# A nanobody against a Mucilaginibacter polysaccharide biosynthesis protein

The site in question mixes charged and nonpolar chemistry: loops carrying aspartate, lysine, alanine and leucine lie beside a stretch of beta strand. A binder has to cover the nonpolar surface without taking charged groups out of water and leaving them unpaired. The target is an M949_RS01915 family surface polysaccharide biosynthesis protein from Mucilaginibacter, possibly a single domain of it. All structures and binding outcomes here are computed, and none has been measured.

Target sequence: MRYKFTILLFLALLSSQLSKAQTYVKEILHDKVPVAFTGKLIDAYEFKDAAGLHLYILTKTEETSKVSIFGFGYTQHNGVFVKDWEIRDFSDLGILLRYTYTKIIDIDKDGLLESIFVYQLDPDRGDGSTWKMMVHYKNVKYVFRVHVPELDEDEYSVKWDKSFETLPKSVRKYLIDYWNMVADKEDLKGRYVLTDKIK

Starting nanobody: QVQLVESGGGLVQAGGSLRLSCAASGFTLSSYIAYWYRQAPGKEREWVAAISSDSDIIRYADSVKGRFTISRDNAKNTVYLQMNSLKPEDTAVYYCNVIRLRPRGGPDNYWGQGTQVTVSA

This is the structural model for those sequences.
Amino acid sequence: MRYKFTILLFLALLSSQLSKAQTYVKEILHDKVPVAFTGKLIDAYEFKDAAGLHLYILTKTEETSKVSIFGFGYTQHNGVFVKDWEIRDFSDLGILLRYTYTKIIDIDKDGLLESIFVYQLDPDRGDGSTWKMMVHYKNVKYVFRVHVPELDEDEYSVKWDKSFETLPKSVRKYLIDYWNMVADKEDLKGRYVLTDKIK
Amino acid sequence: QVQLVESGGGLVQAGGSLRLSCAASGFTLSSYIAYWYRQAPGKEREWVAAISSDSDIIRYADSVKGRFTISRDNAKNTVYLQMNSLKPEDTAVYYCNVIRLRPRGGPDNYWGQGTQVTVSA
Repeated sequence: MRYKFTILLFLALLSSQLSKAQTYVKEILHDKVPVAFTGKLIDAYEFKDAAGLHLYILTKTEETSKVSIFGFGYTQHNGVFVKDWEIRDFSDLGILLRYTYTKIIDIDKDGLLESIFVYQLDPDRGDGSTWKMMVHYKNVKYVFRVHVPELDEDEYSVKWDKSFETLPKSVRKYLIDYWNMVADKEDLKGRYVLTDKIK
Repeated sequence: QVQLVESGGGLVQAGGSLRLSCAASGFTLSSYIAYWYRQAPGKEREWVAAISSDSDIIRYADSVKGRFTISRDNAKNTVYLQMNSLKPEDTAVYYCNVIRLRPRGGPDNYWGQGTQVTVSA
């Protein structure tokens, strides 16, 4: 009996040494979100990286004439979550969250995780719709926009905001490939693909 | 005045070892993530290693894993890179970089001037 207790204590100590912090991402349920938030919860993530423990929270509000979305990023300091950034957008005609394309990943393997969030403004509007891909890299926001017109002969656009050029090359390549995966899955026409030549 | 200064570079034969140091002044490293980068002639700067502020998370590029060790001493305000089993391919200028994420914006982000490492065949 004493020998068994000694072995269990030793294994417990070994287990605590082997459980040193690792990066992770996990989706969390509504009742496990440790901060107050505006709107209806769509997705929530807890993740750990070299900057500590984080939350990423996606919410939506629907009013009679207005749909709004919110994205909130938090980092924990001394047991308290502090908001680092937020995304807000709205439309009179609707927003479709493409939450299945949400991704939290270490793109450049530097120990800090990046987040990708995709949504669509005015998805059923007769004059076309707009896709947005929001990226946070080291807490800095980068936005990709695609306008898909109702008729193929009408004007379309595919744009990063100006700051895309400040991202590392490996990160830019990953984001190009990621959008092109989304475009392929959503049956967007070839002119909506992203190349390294798009400004 | 904020400054990072790398030291410990030099000329070494293949198979040898070097220890790089990165000393911070004008600010306290204890809340910063620390990185080593390197840039060989004619190549883009590449990431080498990362260490979190409390040393809980440590990452290495595949090309240096098992040979290089990043460490930090917050009391001395210094980050280290122990480089063992050096290869000619490790020849580069090595840069220290430290980052602290801040609310509502980009990070506090500082770079050193670099230290040359040359590995002869």

Residues are numbered sequentially along each chain, without an antibody numbering scheme. Each variant is built on and compared with the baseline, the best design so far. Edits are always to the binder, and target residues are marked as such.

## CDR1, CDR2 and the tip of CDR3

The first variant combines Y35->F and I57->P. In CDR1, Y35 lies against target D110, while I57 in CDR2 rests on target T23, K48, D49 and A50. Predicted binding is greatly reduced, and the starting design remains the baseline. The model cannot place this variant reliably, and either edit could be responsible.

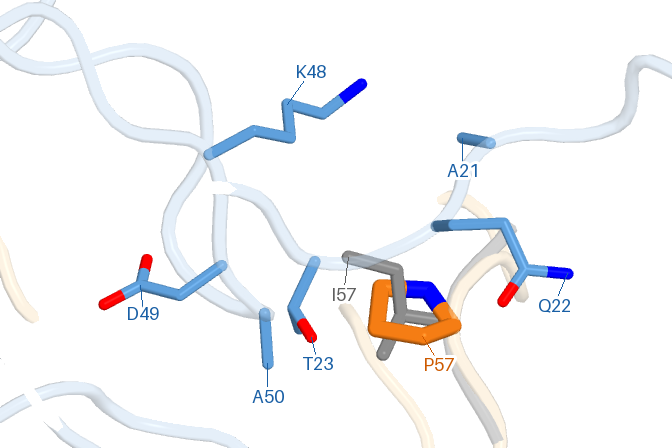
I57->P, overlaid on the earlier design's pose near target T23, K48, D49 and A50, with the old side chain gray, the new one orange and target residues blue. These views use one predicted model apiece and draw its polar contacts as dashes; the text follows the consensus of the predictions, so the two can differ.

Y35->F is next paired with G106->L, at a CDR3 glycine that has no consistent contact. This variant is expected to be a much stronger binder and becomes the baseline. F35 keeps target D110 and adds target L112, while L106 only grazes target V140. Binder R104 gains a backbone hydrogen bond to target K83 and binder P107 settles on target V140, though binder L101 leaves target K138. Dropping the hydroxyl may suit the nearby leucine, and replacing glycine may stiffen CDR3, but the two effects cannot be separated.

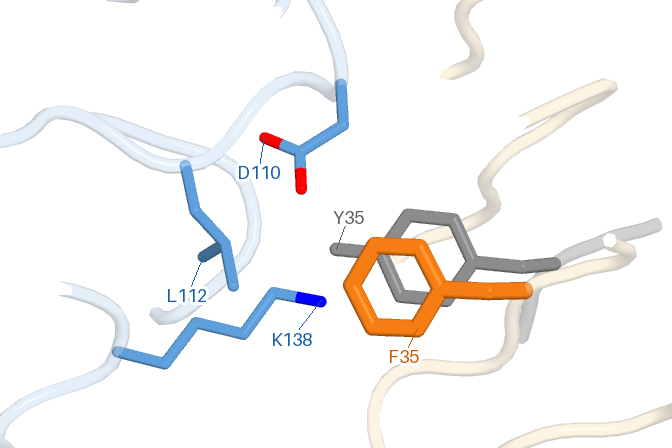
Y35->F with target D110, L112 and K138.

I57->V comes together with P103->I. Binder I57 now covers target K48, D49 and A50, and P103 in CDR3 sits on target H77 and V82. The modelled interface deteriorates sharply, and neither edit is kept. No dependable pose emerges. Valine has less reach than isoleucine and losing proline frees the loop backbone, so either could matter.

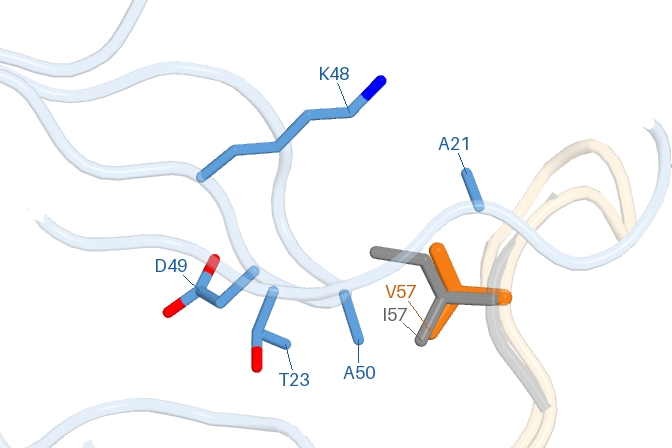
I57->V, overlaid on the earlier design's pose near target K48, D49 and A50.

I57->P is then made alone, replacing the side chain that lies across target K48, D49 and A50. The edit is predicted to be very harmful and is dropped. The binder again has no reliable placement, which suggests that this edit was enough to explain the first variant's result. Proline probably covers less of the target loop and may distort CDR2, since it lacks a backbone NH.

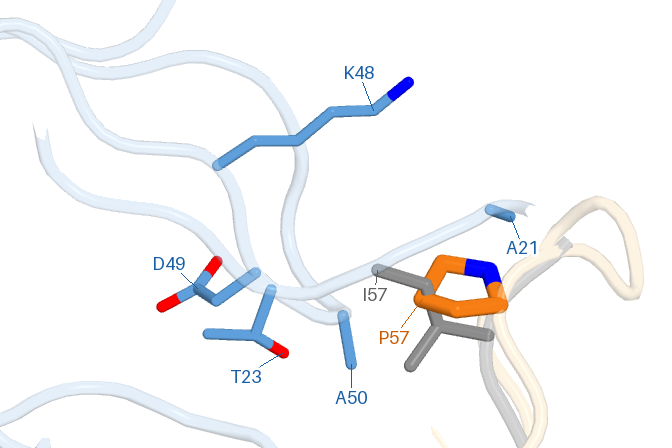
I57->P with target K48, D49 and A50.

## CDR3 and the residues around it

L101->V shortens a CDR3 side chain that touches target A51 and N139. The result is a poorer predicted binder, so leucine stays. V101 holds target N139 but trades target A51 for target T75, and binder P107 picks up target N139. The shorter side chain seems unable to span the gap between the two target loops.

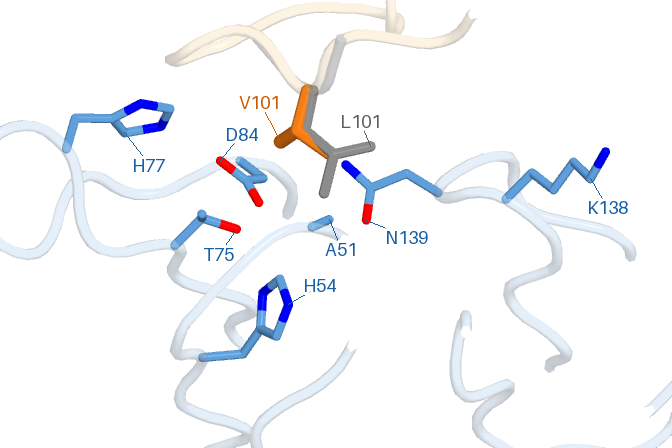
L101->V with target A51, T75 and N139.

The next edits are A50->V and P103->S. Binder A50, in CDR2, just brushes target D110, and P103 rests on target H77 and V82. Predicted binding is essentially unchanged, and the baseline stands. V50 lightly touches target A50, D110 and G111, while S103 moves to target D84. Binder L101 regains target K138, and binder R102 makes a backbone hydrogen bond with target N139. In the binder framework, Y37 loses its hydrogen bond to target K138, and E44 loses target K169 and its salt bridge to target R172. Gains and losses may cancel, and proline at 103 is evidently replaceable in this combination.

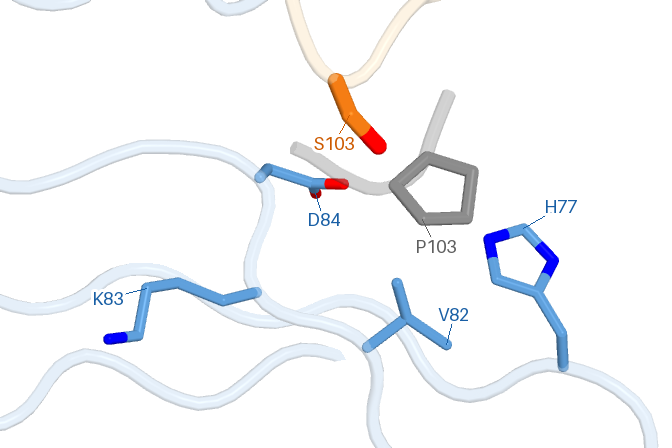
P103->S with target H77, V82 and D84.

A50->G is combined with R104->V. Binder A50 has only its light contact with target D110, and R104 pairs backbone to backbone with target K83. This variant is expected to be a far weaker binder and is set aside. Its position on the target is uncertain. Valine could in principle make the same backbone bond, so any harm at 104 may come through loop shape or lost charge, while glycine could loosen CDR2.

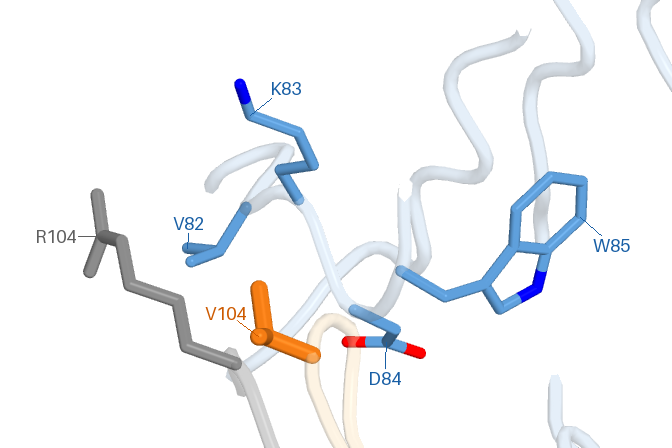
R104->V, overlaid on the earlier design's pose near target V82, K83 and D84.

## The CDR1 and CDR2 face and the base of CDR3

I33->K and D56->G are made together. I33 in CDR1 lies on target A50 and A51, and D56 in CDR2 forms a salt bridge with target K48. Predicted binding is severely reduced, and both edits are discarded. There is no trustworthy pose to inspect. One edit puts a charge against nonpolar alanines and the other removes an ion pair, so each is a plausible cause.

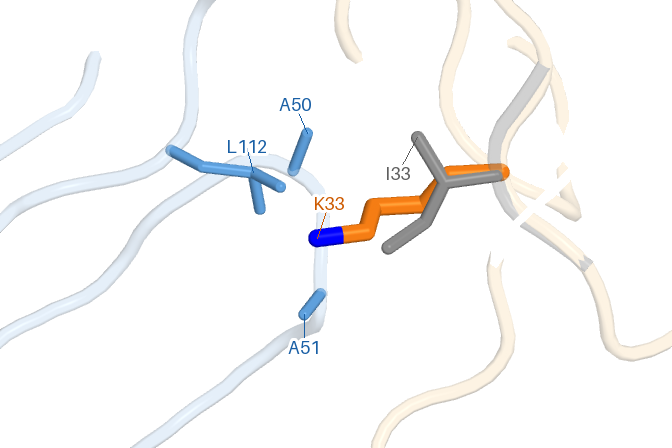
I33->K, overlaid on the earlier design's pose near target A50, A51 and L112.

N97->A trims a residue at the base of CDR3 that only skims target K138. The modelled interface deteriorates greatly, and asparagine is retained. The model finds no convincing placement, which so faint a contact does not explain. The polar side chain may help support the binder's own loop.

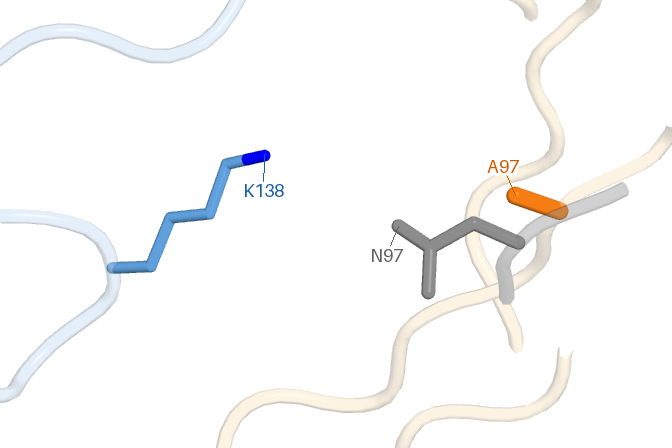
N97->A with target K138.

## CDR3 beside the target strands

P103->F puts an aromatic ring where proline meets target H77 and V82. This edit is predicted to be strongly harmful and is not carried forward. No reliable pose results. A large, rigid side chain may not fit where the loop approaches the strand, and proline's restraint on the backbone is lost as well.

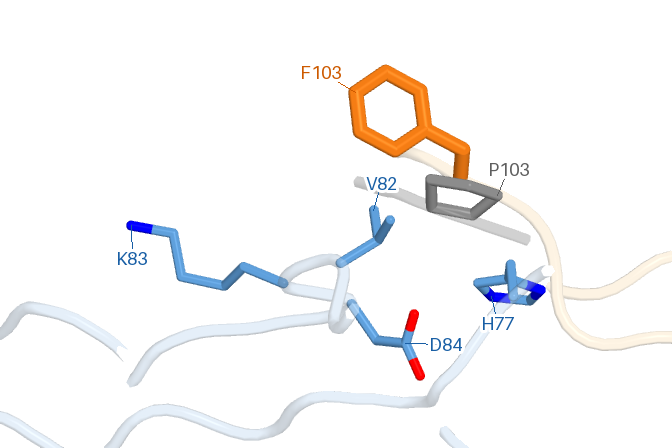
P103->F with target H77, V82, K83 and D84.

P103->A and R104->E alter both the residue on target H77 and V82 and the one bonded to the backbone of target K83. The variant is a much poorer predicted binder, leaving the baseline in place. A103 only grazes target V82 through W85, and E104 loses the backbone bond and brushes target D84. Binder E44 swaps its salt bridge from target R172 to target K169, and binder L101 gains target K138. Binder Y37 loses its bond to target K138, and binder P107 leaves target V140. Repulsion between glutamate and target D84 may loosen the loop, though the alanine could contribute.

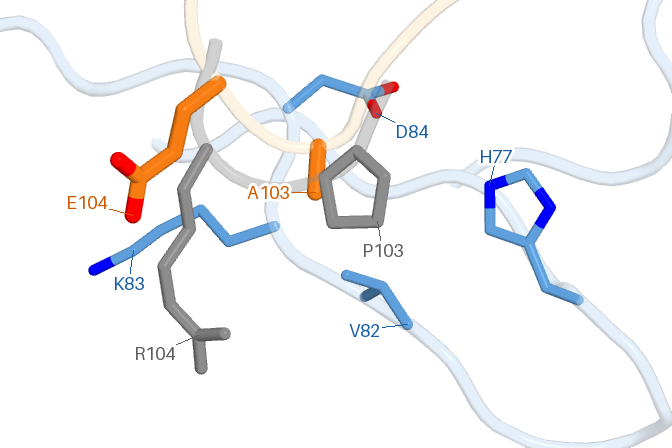
P103->A and R104->E with target H77, V82, K83 and D84.

L101->Y enlarges the side chain between target A51 and N139. Predicted binding is improved, and this becomes the baseline. Y101 keeps both contacts and adds target H54 and K138, while binder P107 gains target N139. The ring probably fills space that leucine leaves open, offering a flat face to the histidine and the lysine's carbon chain. That fits the poorer result with the smaller valine.

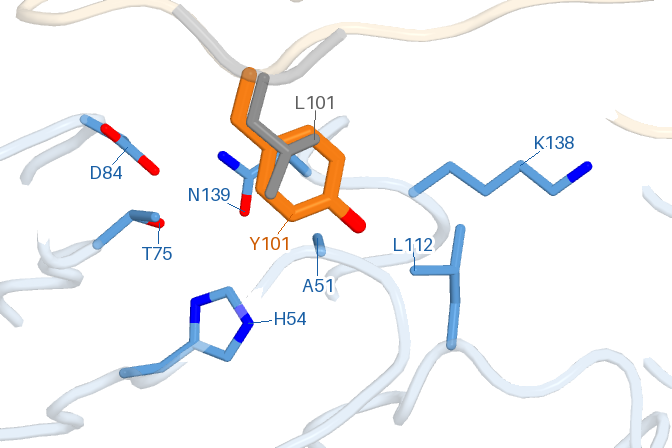
L101->Y with target A51, H54, K138 and N139.

## Around target D110, K138 and V82

A50->S accompanies I99->L. Binder A50 is in slight contact with target D110, and I99 in CDR3 leans on target K138. The modelled interface improves, and both edits enter the baseline. S50 forms a hydrogen bond to the backbone of target D110, L99 stays on target K138, and binder I33 now reaches target L112. The hydroxyl makes a bond that alanine cannot, an appealing explanation, but leucine's different shape may also help the packing.

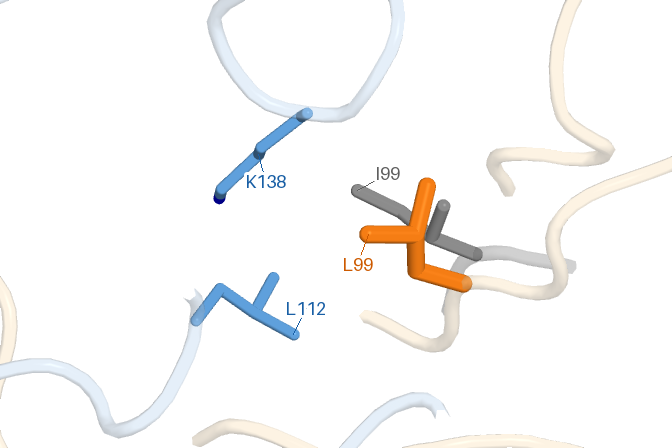
I99->L with target L112 and K138.

N97->S and P103->R change the residue skimming target K138 and the one resting on target H77 and V82. The variant is expected to be a weaker binder and is not adopted. S97 has no persistent contact, and R103 keeps target V82 but loses target H77. A pose survives here, unlike with N97->A or P103->F. Serine may retain some polar support and arginine may bend out of the way, though the baseline has also changed since those variants.

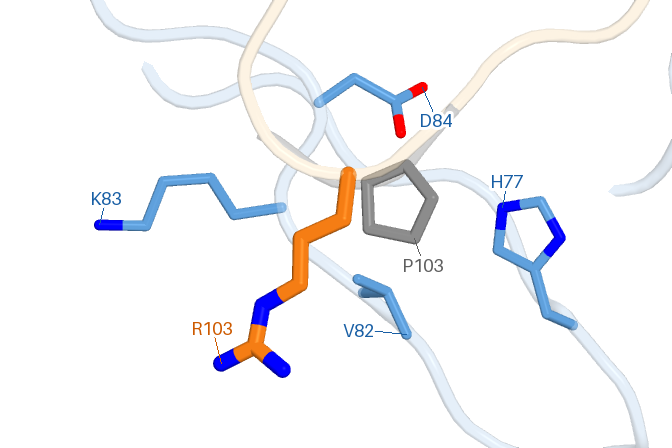
P103->R with target H77, V82, K83 and D84.

R59->W is paired with Y101->S. R59 in CDR2 lies against target D110, and Y101 spans target A51, H54, K138 and N139. Together the edits are predicted to be very harmful, and the baseline holds. The model gives no credible pose. Shrinking 101 probably empties the space the ring filled, while tryptophan adds bulk and removes a positive charge beside an aspartate.

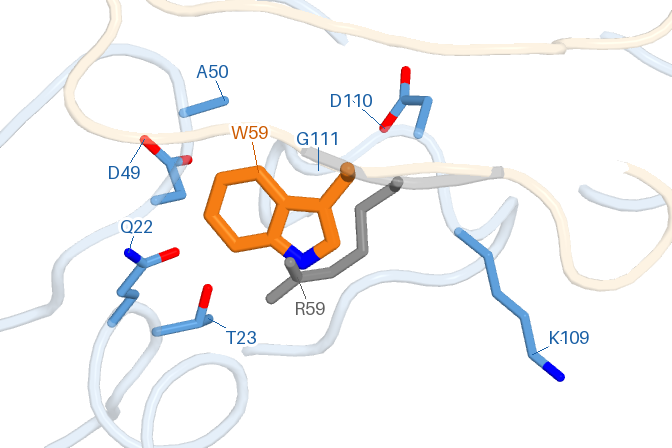
R59->W with target K109, D110 and G111.

S52->A and P103->L involve a CDR2 serine on target A50 and the proline on target H77 and V82. Predicted binding is markedly reduced, so neither is kept. A52 still touches target A50, and binder I57 picks up target K48. L103 retains target V82 without target H77, and binder R104 loses its backbone bond to target K83. These losses suggest that leucine displaces the loop, although a cost from removing the serine hydroxyl cannot be excluded.

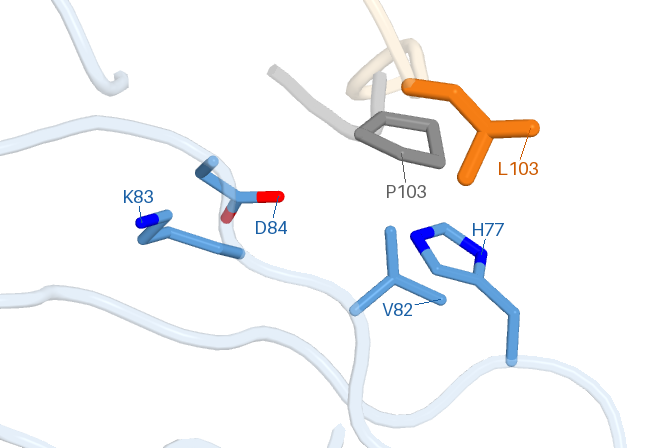
P103->L with target H77, V82 and K83.

F35->N and R59->L replace the ring on target D110 and L112 and the arginine on target D110. This is a far poorer predicted binder, and the baseline is retained. N35 makes no lasting contact, L59 shifts to target G111, and binder S50 loses its hydrogen bond to target D110. Binder I57 gains target K48, but binder R104 comes close to the like charge of target K83. The two edits together appear to undo the hold on the D110 loop of the target.

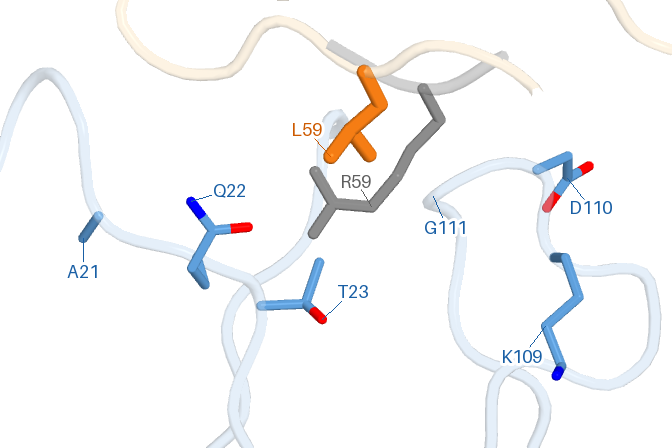
R59->L with target K109, D110 and G111.

## What this target wants from a binder

The best design carries Y35->F, A50->S, I99->L, L101->Y and G106->L. It is expected to be a much stronger binder than the starting nanobody, and its interface is modelled with confidence.

Final nanobody: QVQLVESGGGLVQAGGSLRLSCAASGFTLSSYIAFWYRQAPGKEREWVASISSDSDIIRYADSVKGRFTISRDNAKNTVYLQMNSLKPEDTAVYYCNVLRYRPRGLPDNYWGQGTQVTVSA

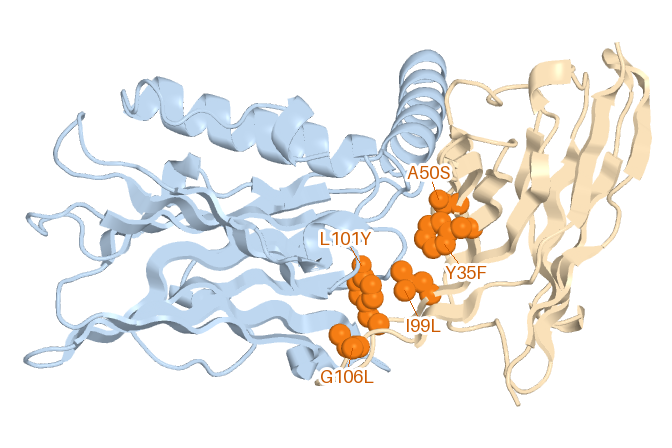
The whole final complex, with the target pale blue, the binder pale orange and side chains that differ from the start shown as orange spheres.

The predictions favor nonpolar cover for target A50, A51 and L112, supplied by binder I33, F35 and I57, with polar partners around it. These are binder S50 for the backbone of target D110, R59 beside that aspartate, and D56 for target K48. Apart from I57, these positions were edited only in pairs, so their individual weights are uncertain. The unedited binder framework adds Y37 on target K138, E44 on target K169, and W47 on target K109 and D110.

In CDR3, the clearest preference is for a large side chain at 101, where tyrosine outperforms leucine and leucine outperforms valine. The predictions also favor keeping N97, an aliphatic residue at 99 against target K138, and a compact proline at 103, although serine is tolerated there alongside A50->V. The preferred loop shape lets binder R104 pair with the backbone of target K83 and brings binder P107 onto target N139 and V140.

Single edits argue against proline at 57, alanine at 97, valine at 101 and phenylalanine at 103. Less directly, the predictions disfavor other bulky residues at 103, a charge at 33, an acid at 104, and stripping away the side chains that enclose target D110.